Substitutions in a minibinder against an ArpU family phage transcriptional regulator

The target was an ArpU family phage transcriptional regulator from Lentilactobacillus sunkii.

Target sequence: MGAVMHYSHIDKKASIQNAKEFLKEYEHFHRIEQRNEFALQSPMISDMPKGNSTGNSNEEKIVSHIDAAAYCTVIRNVIDGLENGIYRVILTDTYINSENFSNMEIREHIEKRQYRIEDAQFYRMKNEALLVFAEYCPRMPDINNPENADGVDLLVWKK

Starting binder sequence: EERREKSRERLIKLIRRLIKFFERMLKSFGPSNNPESWENFEEVFPRLLERLEELLERVERRRRQ

A model of the two together, with the target as the first chain:
């Protein structure tokens, strides 16, 4: 997947920024996902719902878990599906790995995989990886605005 | 009382949006494109969809009462 000529109709800067903002939330949603991995199979009724007569509190927590799992699963699948191995390393080390690698450390990981990359090219390739991610990310449900049936598109189109 | 009904209507709509999303994703992904990604997706997403359908039924039943 190397053909990017159709990006002429896309606001690259805005699309890259959308991808950054989307990916930055991965660590937060991953913590939610990990708290009760597969607890979705058989959620137990709370035996001590003191003051929780609203009726929706547990259901909202279950929905939040499902939303977080969907979010993280999509992110991992899109990154894993990228054809360019350098893009996969950059996005994984930047947004998926919890160690918060510096750009120098990420570049070292790229070079250990026998890719050659110069400093000026690293930042260009990072932006390219974000743009390709924005292209391949499916439209996610707009949880904060359920009236939006179309979902959220990370790409921003020129007028 | 009205606030609780509005909250349930919003929750039901949210659950239905998620169900449609999972149905779309299960139709869109095939097992031939990326075996490692597909294995994770194939294991996780059907369970989440089943849980959402159960949750929707439970919330709608409470609304009638």
């Amino acid at each position: 997947m190397g053909a990017v000529m159709h990006y002429s109709h896309i606001d690259k800067k805005a699309s890259i920024q959308n991808a950054k903002e989307f990916l930055k939330e991965y660590e937060h949603f991953h913590r939610i996902e990990q708290r009760n991995e597969f607890a979705l199979q058989s959620p137990m009724i709370s035996d001590m719902p003191k003051g929780n007569s609203t009726g929706n509190s547990n259901e909202e927590k279950i929905v939040s878990h499902i939303d977080a799992a969907a979010y993280c699963t999509v992110i991992r699948n899109v990154i894993d599906g990228l054809e360019n191995g350098i893009y996969r390393v950059i996005l994984t080390d930047t947004y998926i790995n919890s160690e918060n690698f510096s750009n120098m450390e990420i570049r070292e990981h790229i070079e250990k995989r026998q890719y050659r990359i110069e400093d000026a090219q690293f930042y260009r390739m990072k932006n390219e990886a974000l743009l390709v991610f924005a292209e391949y990310c499916p439209r996610m449900p707009d949880i904060n605005n359920p009236e939006n049936a179309d979902g959220v598109d990370l790409l921003v189109w020129k007028k | 009382e009205e606030r609780r009904e509005k909250s349930r209507e919003r929750l039901i709509k949210l659950i239905r949006r998620l169900i449609k999303f999972f149905e779309r994703m299960l139709k869109s992904f095939g097992p031939s494109n990326n075996p490692e990604s597909w294995e994770n997706f194939e294991e996780v997403f059907p369970r989440l969809l089943e849980r959402l359908e159960e949750l929707l039924e439970r919330v709608e039943r409470r609304r009638r009462q």

All structures and changes in binding described here came from computation, and none was measured.

Round 1. Changing the binder's Leu11 to Tyr in helix 1 and Leu48 to Val in helix 2 put it far behind the starting design in the prediction. Leu11 had rested against the target's Asn56 and Glu60, and Leu48 against its Ile66. The variant could not be placed reliably on the target, so its contacts were unknown. A bulkier ring at 11 or a shorter side chain at 48 could have spoiled the fit.

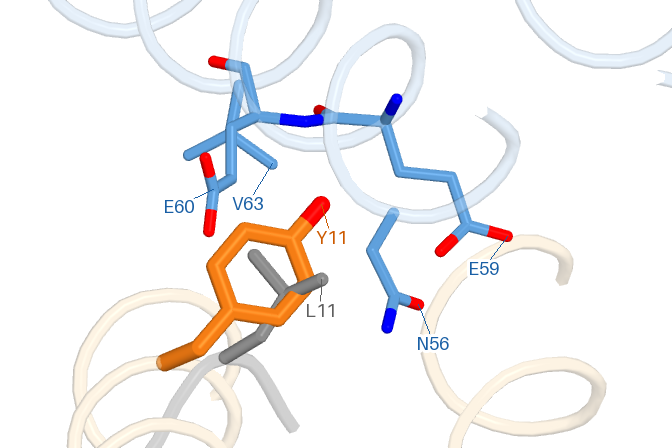
Leu11 to Tyr near target Asn56, Glu60 and Val63, with the old side chain gray, the new one orange and the target's residues blue. Only one of the repeated predictions is pictured each time, with dashes for its possible hydrogen bonds; the text goes by what most predictions agree on, which may be fewer bonds.

Round 2. Phe21 to Asn, in helix 1, came out far behind the starting design. The ring had covered the target's Met140 and Pro141, whereas Asn reached only Pro141. The binder's Met25 picked up Met140, and contacts shifted as far away as its Val59. Lost nonpolar coverage may have mattered in this setting, but so may the wider rearrangement. The starting sequence remained the working design.

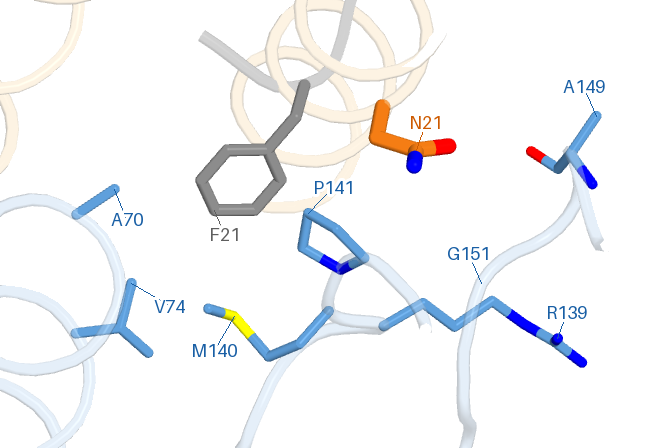
Phe21 to Asn, with target Arg139, Met140 and Pro141.

Round 3. Two helix 1 substitutions, Arg4 to Glu and Leu14 to Arg, came out ahead in the prediction, and both entered the working design. Arg4 had only grazed the target's Thr54, and Glu made no lasting contact. Leu14 had lain against the target's Val63 and Ile143; Arg kept Val63 and formed a salt bridge with target Asp67. Arginine's greasy stem and charged tip suit a nonpolar patch beside an acid, making it the likelier contributor, though it was not tested alone.

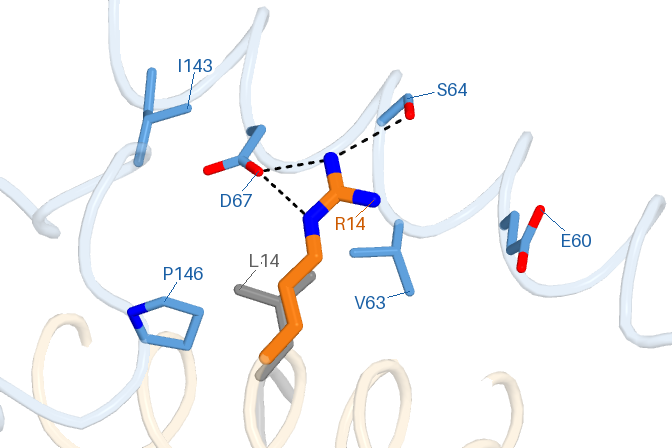
Leu14 to Arg, with target Val63, Ser64, Asp67 and Ile143.

Round 4. With Arg14 to Ser and Phe22 to Tyr, both in helix 1, the binder fell far behind the working design. The short Ser lost the target's Val63 and Asp67. Tyr22 stayed on target Ala70, reached Pro141 and hydrogen bonded to Asp67, but gave up the contact Phe had made with Ile66. Either loss of packing on the target helix could have outweighed the new bond.

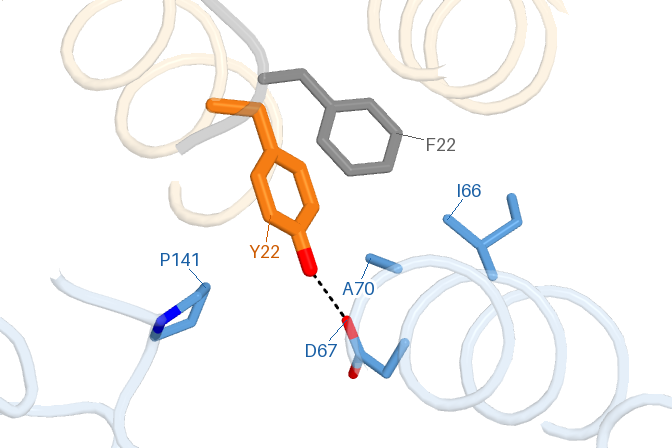
Phe22 to Tyr, with target Ile66, Asp67, Ala70 and Pro141.

Round 5. Phe41 to His and Arg62 to Lys, in helix 2, came out behind in the prediction. Lys preserved the salt bridge to the target's Glu59. Phe41 had leaned on target Thr73, while His touched and hydrogen bonded to Asn77 instead. Nearby, the binder's Phe45 came off target Ala70, suggesting that the more polar ring had loosened the local packing.

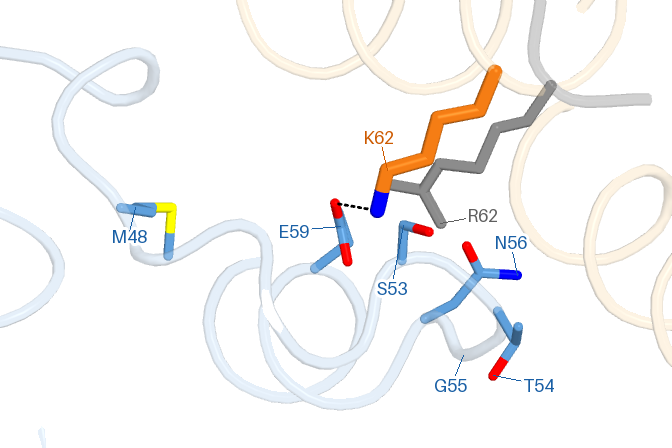
Arg62 to Lys, with target Gly55, Asn56 and Glu59.

Round 6. On its own, Arg62 to Lys finished level with the working design and was not kept. Lys again paired with the target's Glu59 and added a hydrogen bond to the backbone of its Gly55. Either positive side chain seemed to serve here, which pointed to His41 as the probable liability in round 5.

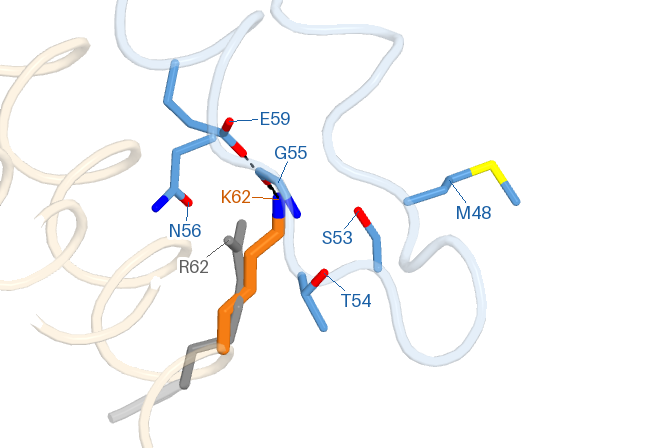
Arg62 to Lys, with target Thr54, Gly55 and Glu59.

Round 7. The prediction placed Ile15 to Leu in helix 1, paired with Ser37 to Gly in helix 2, behind the working design. Leu touched the target's Val63 as Ile had, although the binder's Leu11 lost that contact. Ser37 had sat against target Asn77 and hydrogen bonded to Asp80, while Gly merely brushed Asn77. Glycine removes the hydroxyl and tends to destabilize helices, a plausible cause that this pair could not establish.

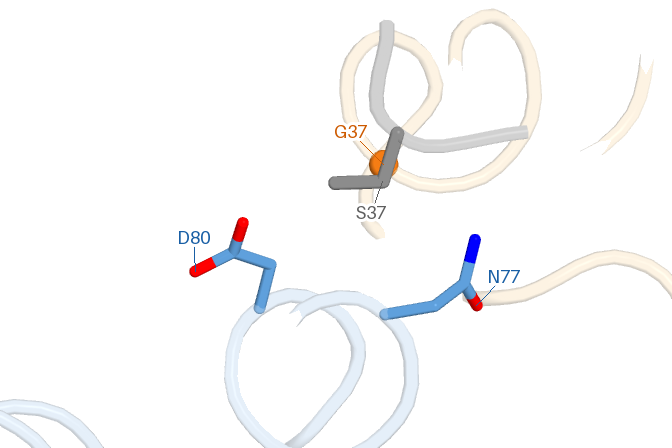
Ser37 to Gly, with target Asn77 and Asp80.

Round 8. Asn33 to Arg in the connecting loop and Arg47 to Ile in helix 2 came out about even, leaving the working design unchanged. Position 33 traded a hydrogen bond to the backbone of target Gly81 for packing against Tyr136, and the binder's Asn34 and Ser37 let go of target Asp80. Position 47 lost only a glancing touch on target Leu40. The gains and losses may have cancelled.

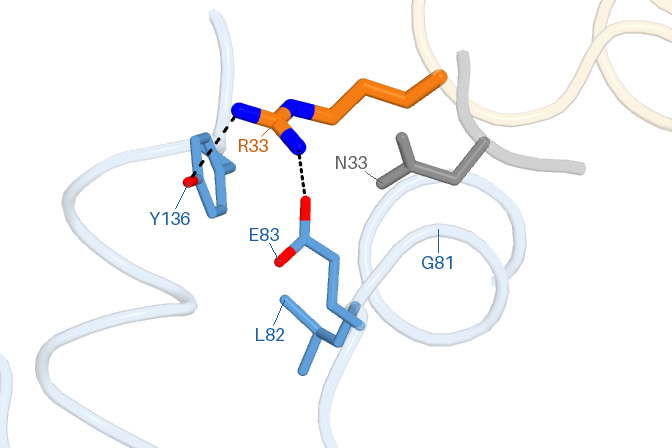
Asn33 to Arg, with target Gly81, Glu83 and Tyr136.

Round 9. Phe21 to Asn, now in a binder carrying Glu4 and Arg14, came out ahead in the prediction and was carried forward. As in round 2, Asn kept the target's Pro141 and lost Met140. This time, however, the binder's Arg24 gained hydrogen bonds to the backbone of target Ala149 and Asp150, although Arg14 lost its salt bridge. The smaller residue perhaps let that target loop settle against Arg24. The effect evidently depended on the round 3 substitutions, though the contacts did not show why.

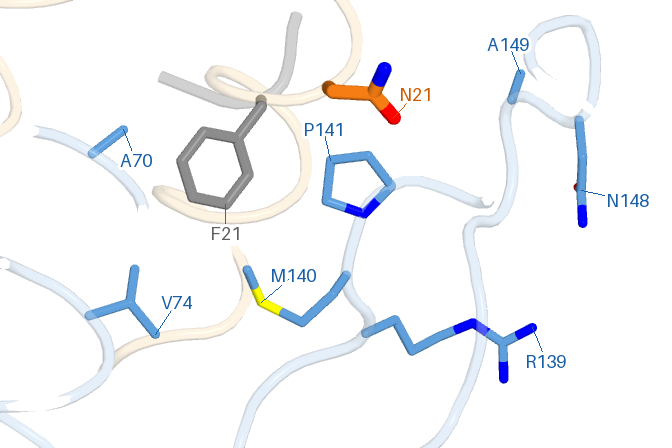
Phe21 to Asn, with target Met140, Pro141, Asn148 and Ala149.

Round 10. Ser37 to Ile and Val44 to Ile, both in helix 2, left the binder behind the new working design. Position 44 stayed on the target's Thr73. Ile37 reached target Val78, Gly81 and Tyr136 but could not make the hydrogen bonds Ser had formed with Asn77. Together with round 7, this suggested that a small hydrogen bonding residue suited position 37.

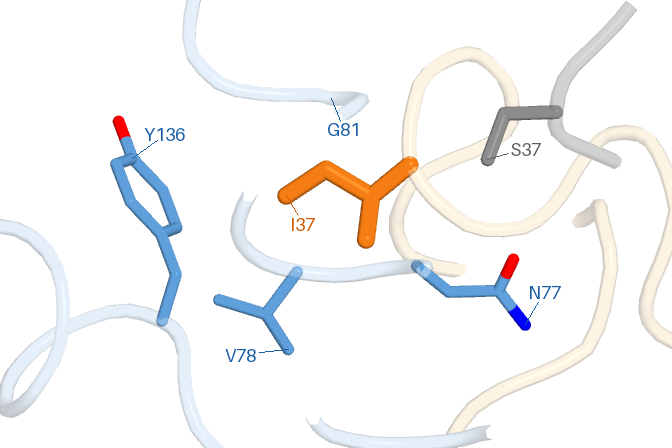
Ser37 to Ile, with the old binder laid onto the new pose beside target Asn77, Val78, Gly81 and Tyr136.

Round 11. Ser7 to Arg, early in helix 1, came out level in the prediction and was not adopted. Ser had hardly reached the target's Asn56 and Glu60, whereas Arg formed a salt bridge with Glu60. The binder's Arg14 also regained target Asp67. Exposed charge pairs often yield little because water already satisfies both partners, which may have applied here.

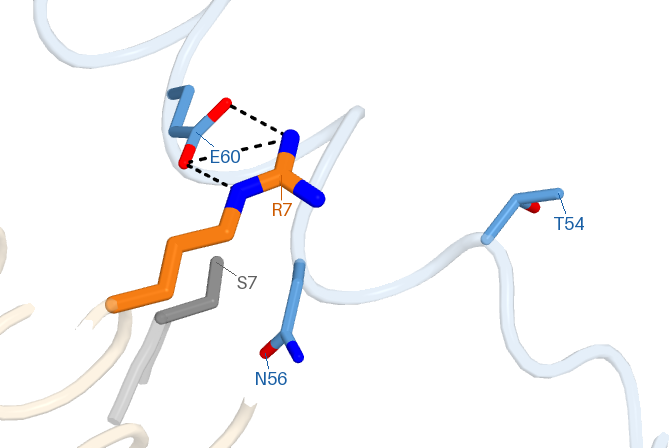
Ser7 to Arg, with target Thr54, Asn56 and Glu60.

Round 12. Met25 to Ile and Ser28 to Thr, late in helix 1, moved the binder ahead in the prediction, and both joined the working design. Met had touched the target's Met140 and Pro141; Ile held only Met140, while the binder's Leu18 regained Pro141. Thr28 lacked even the faint contact Ser had made with target Pro138. The stiffer, branched Ile may have seated the helix better, but the two effects were not separated.

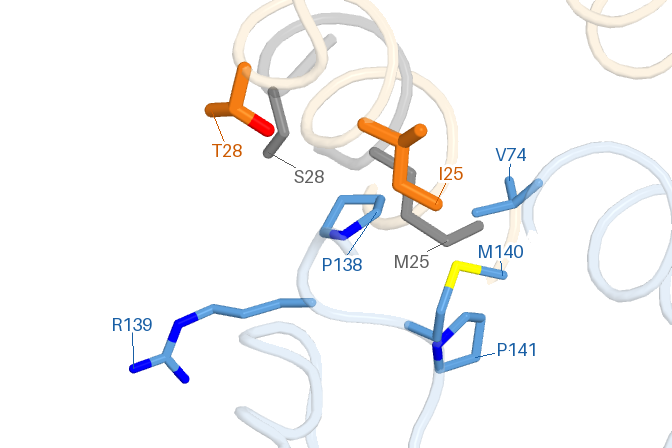
Met25 to Ile and Ser28 to Thr, with target Pro138, Met140 and Pro141.

Round 13. Arg8 to Lys in helix 1 and Arg63 to Leu in helix 2 roughly tied with the working design, and neither was retained. Both side chains at position 8 just skimmed the target's Asn56, and neither at 63 engaged the target, consistent with positions outside the core interface.

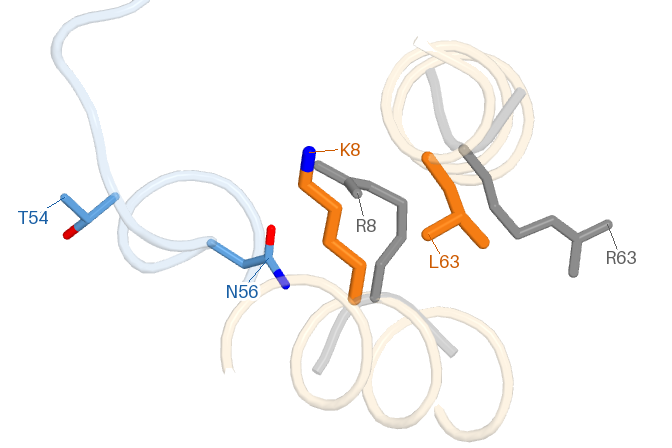
Arg8 to Lys and Arg63 to Leu, with target Thr54 and Asn56.

Round 14. Glu54 to Ile and Leu55 to Val, in helix 2, came out even in the prediction and were set aside. Position 54 had no stable target contact before or after. Val55 still met the target's Glu59 and Ile62, so a smaller nonpolar residue seemed sufficient there.

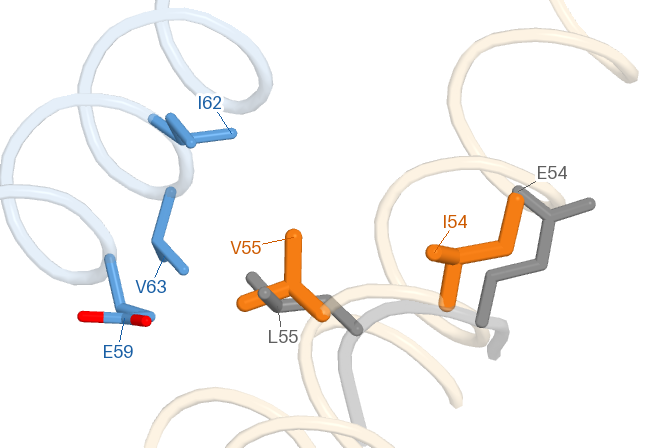
Leu55 to Val and Glu54 to Ile, with target Glu59, Ile62 and Val63.

Round 15. Arg24 to Lys in helix 1 and Phe45 to Tyr in helix 2 dropped the binder far behind in the prediction. Arg24 had hydrogen bonded to the backbone of the target's Arg139, Ala149 and Asp150, and Lys retained only Ala149. Tyr45 stayed against target Ala70 and Val74 but brought a hydroxyl to that nonpolar patch. Lysine's compact tip probably could not span the loop as arginine's broad one had, though the hydroxyl may also have been costly.

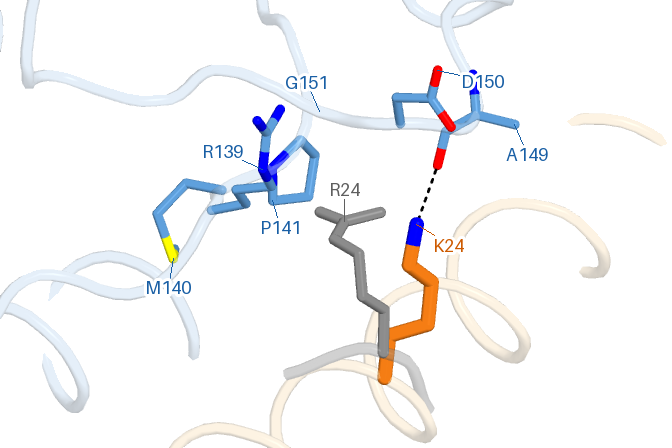
Arg24 to Lys, with target Arg139, Ala149 and Asp150.

Round 16. Pro31 to Lys in the loop and Arg47 to Asn in helix 2 finished level, so the working design stood. Neither position held the target before or after. The binder's Asn33 and Asn34 lost their hydrogen bonds to target Glu83 and Asp80, suggesting that those bonds contributed little.

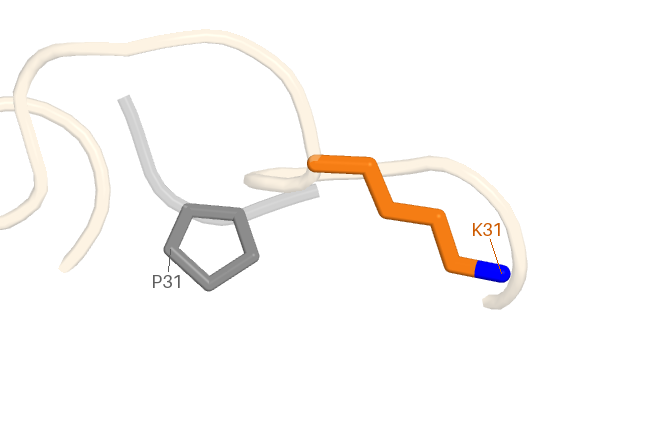
Pro31 to Lys, with the old binder laid onto the new pose and no target residue near enough to draw.

Round 17. Phe41 to Met and Leu52 to Pro, in helix 2, came out far behind in the prediction. Met kept the target's Asn77 but lost Thr73. Pro still touched target Ile66, as Leu had, but proline lacks the backbone hydrogen a helix needs. A distorted helix was a reasonable explanation, with the missing ring at 41 possibly adding to it.

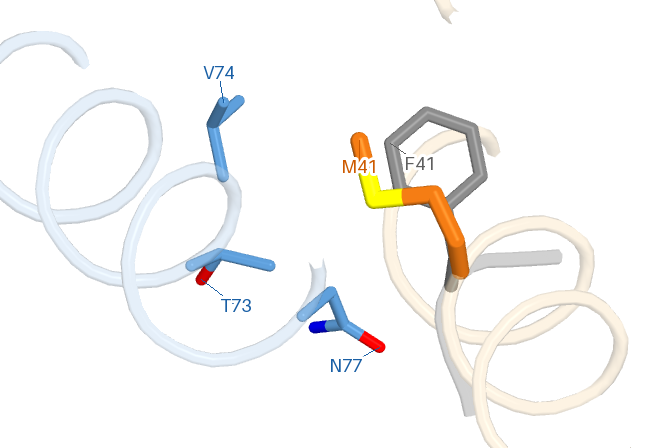
Phe41 to Met, with target Thr73, Val74 and Asn77.

The best design overall was the one from round 12, carrying Arg4 to Glu, Leu14 to Arg, Phe21 to Asn, Met25 to Ile and Ser28 to Thr. It came out far ahead of the start in the prediction, with a confidently modelled interface.

Final binder sequence: EEREEKSRERLIKRIRRLIKNFERILKTFGPSNNPESWENFEEVFPRLLERLEELLERVERRRRQ

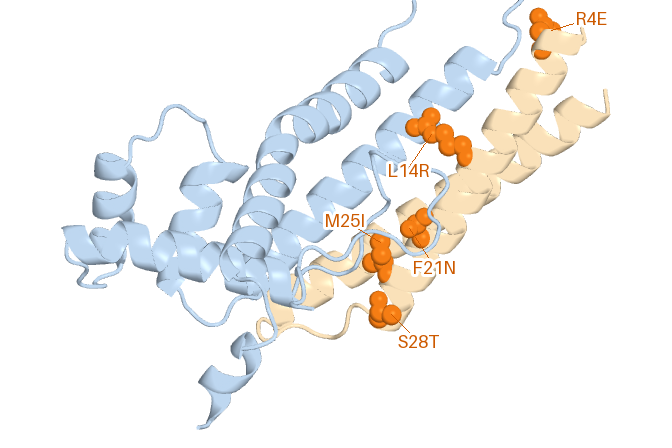
The whole final complex, with the target pale blue, the binder pale orange and side chains that differ from the start as orange spheres.

The predictions favored a nonpolar binder face along the target helix from Glu59 to Val78. The binder's Leu11, Ile15, Phe22, Phe41, Phe45, Leu48 and Leu52 supplied most of it, with Leu or Val at 55. Around that face they favored Arg at 14 beside target Val63 and Ser64, Ser at 37 bonding to target Asn77, and Arg or Lys at 62 opposite target Glu59. Against the target's loop from Pro138 to Asp150, they favored Arg at binder position 24 for backbone hydrogen bonds and Ile at 25, tested only with Thr28. Asn at 21 was favored only once Glu4 and Arg14 were present.

Designs fell behind when they put more polar rings at binder positions 22, 41 or 45, shortened 14, 24 or 48, replaced Ser37, or placed proline in helix 2, although all of that evidence came from paired substitutions. An extra salt bridge at the rim and changes away from the interface brought no predicted gain.